The target is the MEMO1 family protein tag-253 from Rhabditida, a name inferred by orthology to a C. elegans protein.

Target sequence, possibly a single domain: SSSRQTNYGKIFAKYVADPRNLFVISSDFCHWGKRFHFTPYEHNTGIPIHEQIAALDKQGMEAISCLEPGAFNEYLKKTQNTICGRNPISVMLQAAEHFRQMNNHSAELRFLRYSQSNQCRSLSDSSVSYAAGALFINPRH

Starting nanobody, numbered sequentially along the chain: QVQLQESGGGLVQPGGSLRLSCAASGTISSLDFAGWYRQAPGKERELVASIILEDNINYAESVEGRFTISRDNVKNTLYLQMNSLKPEDTAMYYCRDIASKSWGQGTQVTVSS

Computed backbone of the complex, before any changes:
């Protein structure tokens, strides 16, 4: 629930506030395939399925990088993307928001790595996406 | 939306080199997921190279070792360095921003003696 996530955000805020802290965020992103009951894609575009998966995951990364917990929740509702790490990500987002409200610091989250277990090319394929990012705390913008 | 403008194509002899550029209008993050595609006459458009974030770079087997994709985040520009060009590399080359699904207008590369 959002109140539980907010409480966890307060607990972790002191670790985010340390100027020497670099938080590494690692998560599975899209689980695509019939075995995952999640196979969205656009037909007849000439765009390989694996690139459409990457586009879906990029939108998720953008929603997370804005560091607003509501934006990520809205993205998940809209896309139904199968992101296993959504709860830890939401806790991190709550901590970053709480830290910004308490201090005149800014935070920047950058995704640094993205990969897929294989490149899906047909409806018989499946893949799991992976992403890793880092949260940087800046004393001024 | 994101607008993409390719340049750097032209006529070159086999074994030669060209550097393609793709200038994007928009934020630097709009090229974090980007690639080059090509379409030869009578063929379907195919992926040539893609670059995703800092370290996920992919090449088509036919160009691996000869082509290099890179990105300049300050200039918001995607590059394709093409070395050891072969006649079969002749095609219209397109830049694509994967997230916005935007395409450029294309730049023609012709490899002929």
């Amino acid at each position: 629930s959002s109140s539980r996530q907010t409480n966890y955000g307060k607990i972790f805020a002191k670790y985010v506030a340390d100027p020497r802290n670099l938080f590494v965020i690692s998560s599975d992103f899209c689980h695509w395939g019939k075995r995952f009951h999640f196979t969205p894609y656009e037909h007849n575009t000439g765009i390989p399925i694996h690139e459409q998966i990457a586009a879906l995951d990029k939108q998720g990364m953008e929603a997370i990088s804005c560091l607003e917990p509501g934006a990520f929740n809205e993205y998940l509702k809209k896309t139904q993307n199968t992101i296993c790490g959504r709860n830890p990500i939401s806790v991190m987002l709550q901590a970053a928001e709480h830290f910004r409200q308490m201090n005149n610091h800014s935070a920047e989250l950058r995704f640094l790595r993205y990969s897929q277990s294989n490149q899906c090319r047909s409806l018989s394929d499946s893949s799991v996406s992976y992403a890793a990012g880092a949260l940087f705390i800046n004393p001024r913008h | 939306q994101v607008q993409l403008q390719e340049s750097g194509g032209g006529l070159v002899q086999p074994g030669g080199s060209l550097r393609l550029s793709c200038a994007a209008s928009g934020t630097i993050s709009s090229l974090d997921f980007a690639g080059w595609y090509r379409q030869a006459p009578g063929k379907e458009r195919e992926l040539v190279a893609s670059i995703i974030l800092e370290d996920n770079i992919n090449y088509a087997e036919s160009v691996e070792g000869r082509f290099t994709i890179s990105r300049d985040n300050v200039k918001n520009t995607l590059y394709l360095q093409m070395n050891s060009l072969k006649p079969e590399d002749t095609a219209m080359y397109y830049c694509r921003d994967i997230a916005s699904k935007s395409w450029g207008q294309g730049t023609q590369v012709t490899v002929s003696s």

All structures and effects described here are a model's predictions and have not been checked by experiment.

In the F33A mutant, predicted recognition of the target is poorer than in the reference, which for now is the starting nanobody. F33, in CDR1, rests against the target's helical A54, K58 and M61 and its strand residue Y114. With alanine, the model cannot place the binder reliably, probably because a methyl group leaves this largely nonpolar space unfilled.

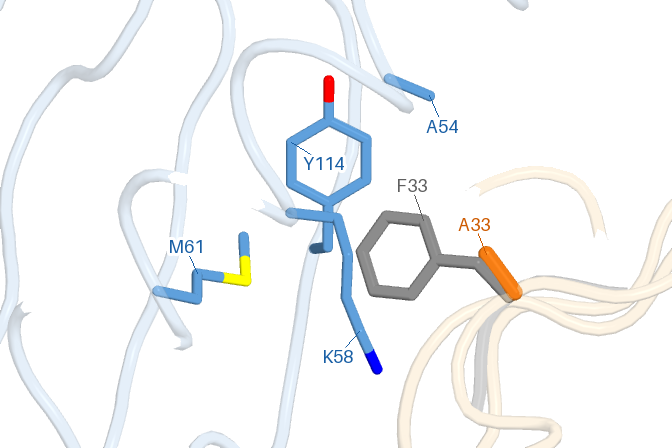
F33A laid onto the reference pose beside target A54, K58, M61 and Y114, with the old side chain gray, the new one orange and target residues blue. In every panel, a dashed line is a polar contact in that particular model; the text counts only contacts that most of the models share.

Given D32P, the mutant is expected to fall short of the reference in binding. D32, also in CDR1, forms a salt bridge with target K58, and the proline mutant has no dependable binding mode. Proline removes the charge and may also constrain the loop.

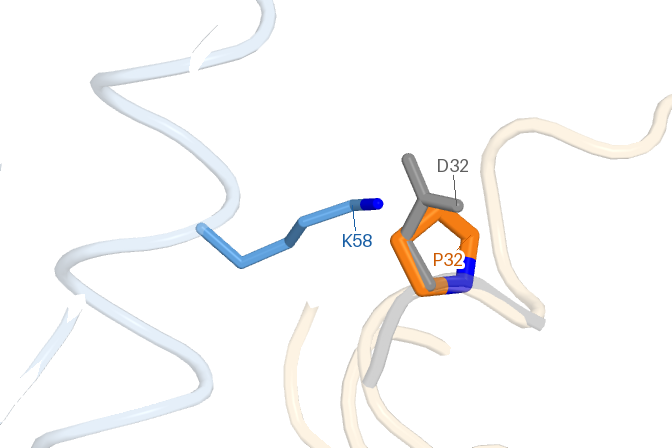
D32P laid onto the reference pose, with target K58.

The binder is altered by S29T, and its predicted grip stays about as it was. S29 in CDR1 only grazes target K58, and threonine makes no lasting contact, so little seems to depend on this side chain. The reference keeps serine.

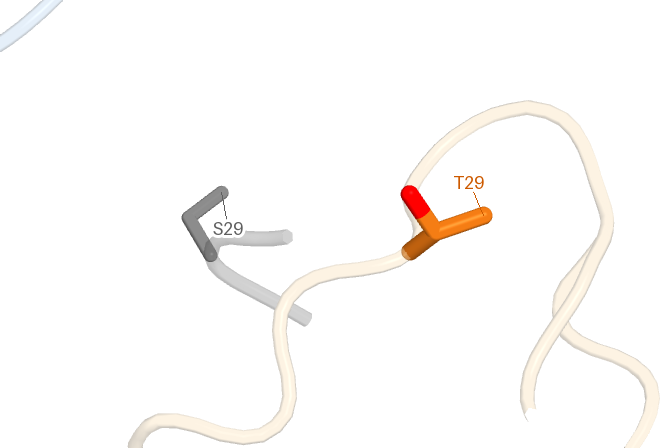
S29T, with the old binder laid onto the new pose and no target residue near enough to draw.

The modelled interface after N56F is plausibly less stable. N56 in CDR2 hydrogen-bonds to the backbone of target Y114. A phenyl ring cannot make that bond, which may be why the mutant finds no convincing placement.

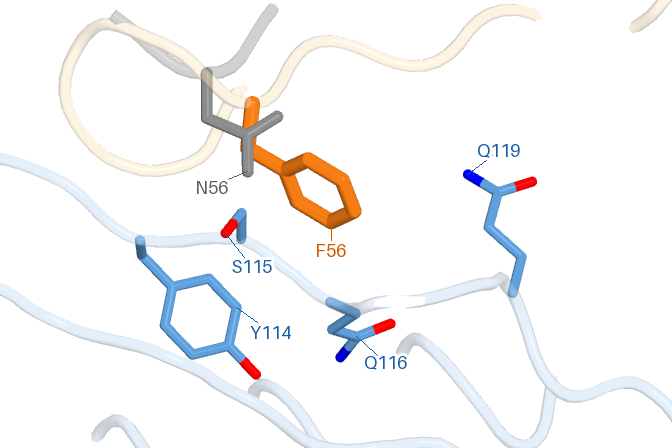
N56F with target Y114, S115, Q116 and Q119.

Set against the reference, D32S is predicted to underperform. The salt bridge to target K58 is no longer possible, and the binder's position becomes uncertain. Serine lacks proline's backbone restrictions, so the lost charge is the simpler explanation for both results.

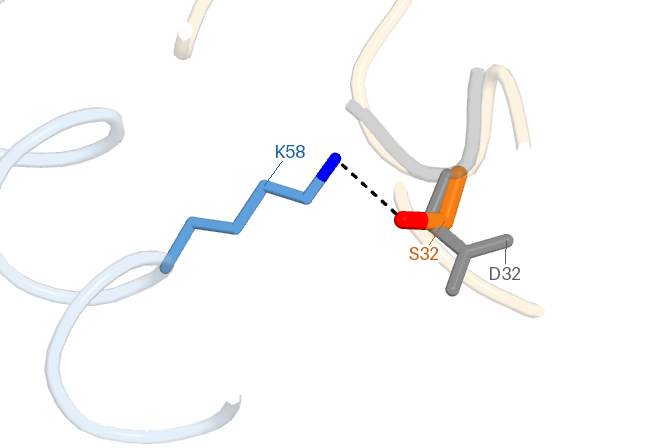
D32S with target K58.

At first look, L53F seems to help predicted binding. L53 in CDR2 lies along the target's strand from F111 to Y114. Phenylalanine keeps those contacts and also reaches M61 on the helix, while binder A99 gains a backbone hydrogen bond to target Q59. The larger ring probably fills the space between strand and helix more fully. This mutant becomes the reference.

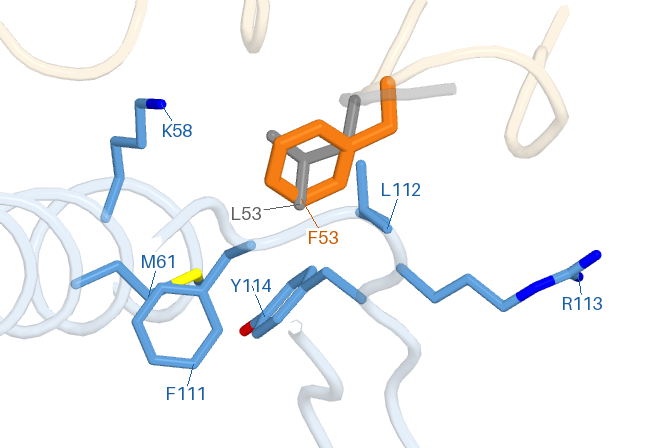
L53F with target K58, M61 and F111 to Y114.

In the R96V mutant, predicted recognition is about equal to that of the reference. R96 in CDR3 only brushes target I47 here, and valine has no consistent partner, so there appears to be little contact to lose. The mutation is not kept.

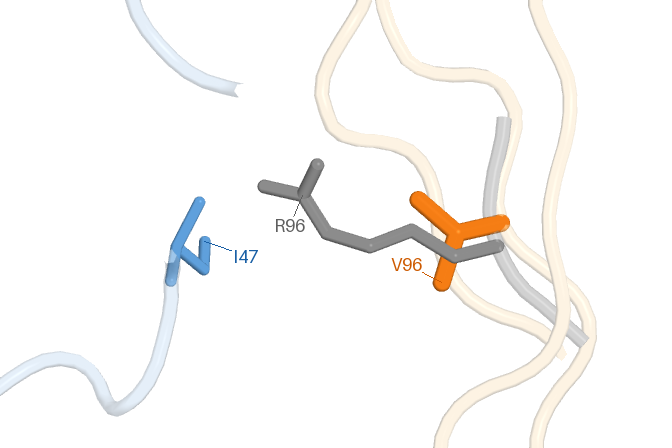
R96V with target I47.

Given F33I, the mutant is expected to fall far short of the reference. The ring's contacts with target A54, K58, M61 and Y114 give way to a complex the model cannot settle. Together with F33A, this suggests that nonpolar character is not enough and that the site needs the ring's reach and flat shape.

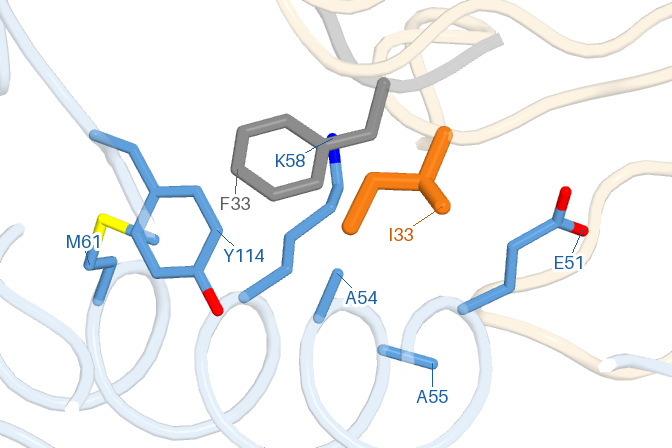
F33I with target E51, A54, A55, K58, M61 and Y114.

With S30Y, the binder's modelled grip is essentially unchanged. Neither serine nor tyrosine at this CDR1 position stays in touch with the target, so the added ring apparently has nothing to rest on. S30 is retained.

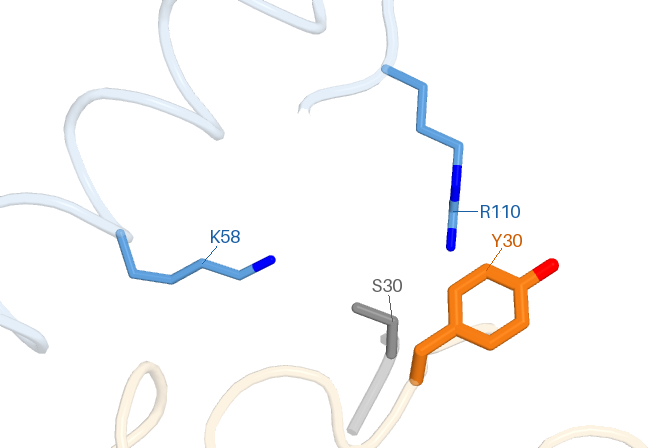
S30Y with target K58 and R110.

The modelled interface after I52F is plausibly far more stable. I52 in CDR2 touches only target Y114, whereas phenylalanine also meets E51 and A54 on the helix. The binder's framework residue Y37 gains contact with target I47 as well. As at position 53, a ring seems long enough to join strand and helix where an aliphatic side chain reaches only the strand. The new reference carries both F52 and F53.

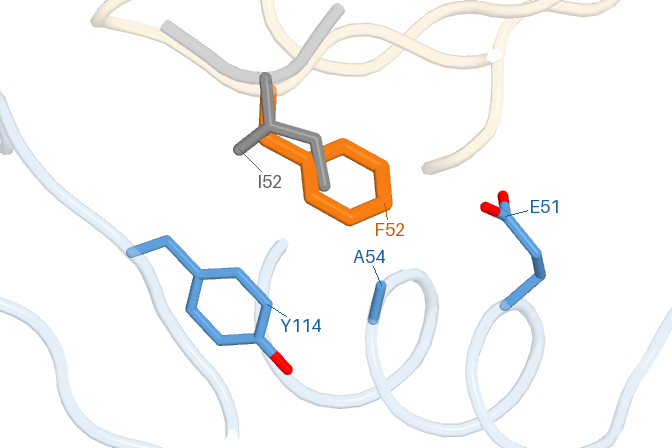
I52F with target E51, A54 and Y114.

Compared with the reference, E54D is predicted to underperform by a wide margin. The binder's E54, in CDR2, has no persistent target contact, while the shorter aspartate hydrogen-bonds to the backbone of target Y114. Meanwhile, binder F33 loses target K58, M61 and Y114, and F52 picks up the first two. The new bond thus comes with rearranged aromatic packing, which likely costs more than the bond returns. E54 stays.

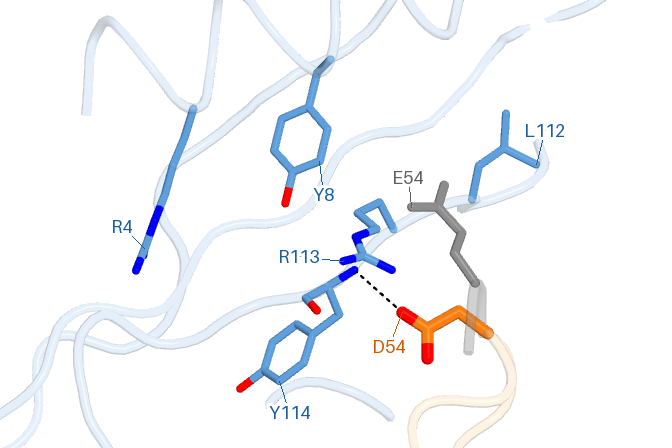
E54D with target R4, Y8, L112, R113 and Y114.

On a quick reading, the reversion F53L seems to hurt predicted binding badly. In this reference F53 touches target K58 and M61 as well as F111 to Y114, and leucine holds only the strand. More distant contacts also disappear: binder Y37 with target I47, binder L47 with target P48, and the hydrogen bond from binder S50 to target E51. F53 is kept, and appears to help seat the whole binder even with F52 present.

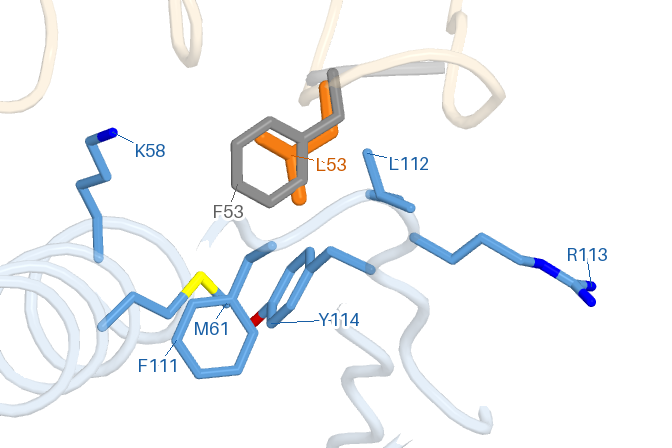
F53L with target K58, M61 and F111 to Y114.

In the D32K mutant, predicted recognition is far poorer than in the reference. D32 both leans on target K58 and pairs with its charge, and with lysine no trustworthy complex emerges. Like charges would now face each other, so repulsion probably adds to the loss of the salt bridge.

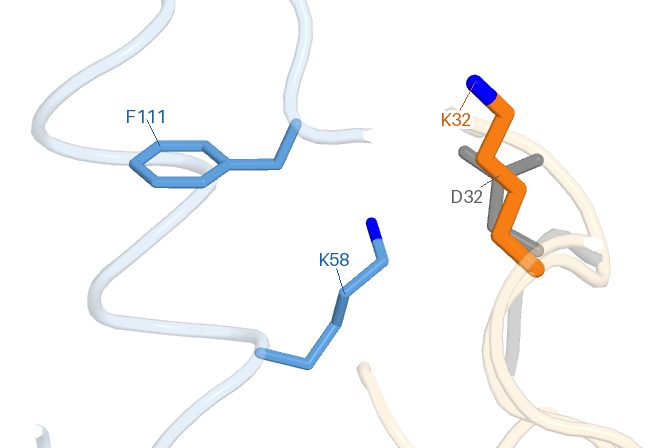
D32K laid onto the reference pose, with target K58 and F111.

Given R96V, now in the presence of F52, the mutant is expected to surpass the reference in binding. As before, arginine makes only glancing contact with target I47 and valine makes none that lasts. The contacts explain neither the gain nor why this mutation was neutral earlier. V96 joins the reference.

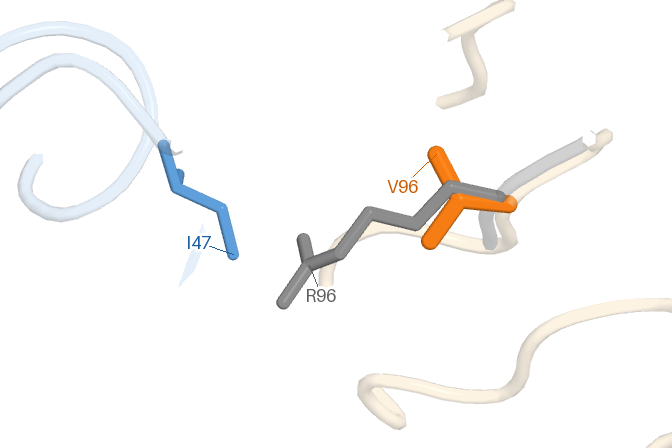
R96V in the F52 background, with target I47.

The binder is altered by N56D, and its predicted grip is greatly loosened. N56 hydrogen-bonds to the backbone of target Y114, while the aspartate mutant cannot be positioned with any certainty. Aspartate is nearly the same size but, like phenylalanine, has no side-chain hydrogen-bond donor, which suggests the amide NH2 is what matters. Extra negative charge beside the binder's E54 and D55 may also contribute. N56 stays.

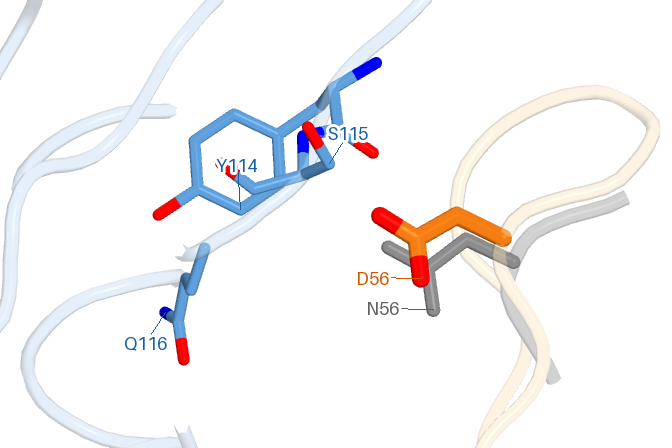
N56D with target Y114, S115 and Q116.

The best design overall carries I52F, L53F and R96V. It has a confidently modelled interface and is predicted to bind far better than the starting nanobody.

Final sequence: QVQLQESGGGLVQPGGSLRLSCAASGTISSLDFAGWYRQAPGKERELVASIFFEDNINYAESVEGRFTISRDNVKNTLYLQMNSLKPEDTAMYYCVDIASKSWGQGTQVTVSS

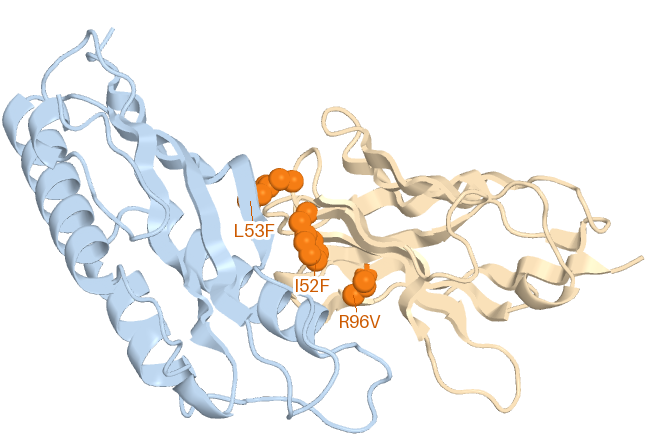
The whole final complex, with the target pale blue, the binder pale orange and side chains that differ from the start as orange spheres.

For this target, the predictions favor phenylalanines at binder positions 33, 52 and 53, which together span the helix face at E51, A54, K58 and M61 and the strand from F111 to Y114. Each outperforms the aliphatic residues tried in its place. They also favor two polar anchors: an acidic residue at 32 for target K58, and asparagine at 56 for the backbone of target Y114. Valine is preferred at 96 in the F52 background, for reasons the contacts do not show.

Other modelled contacts surround this core, though no mutant tests them directly. Binder D55 and K101 form salt bridges with target R113 and E42, and binder S50, N58 and the A99 backbone hydrogen-bond to target E51, Q119 and Q59, respectively. Binder I98 meets target A55, and framework Y37, L47 and W103 cover the target's loop at I47 and P48.

The predictions argue against trading the three rings for smaller side chains, removing or reversing the charge at 32, replacing the amide at 56, or shortening binder E54 to aspartate. Positions 29 and 30 tolerate the mutations tried but gain nothing from them.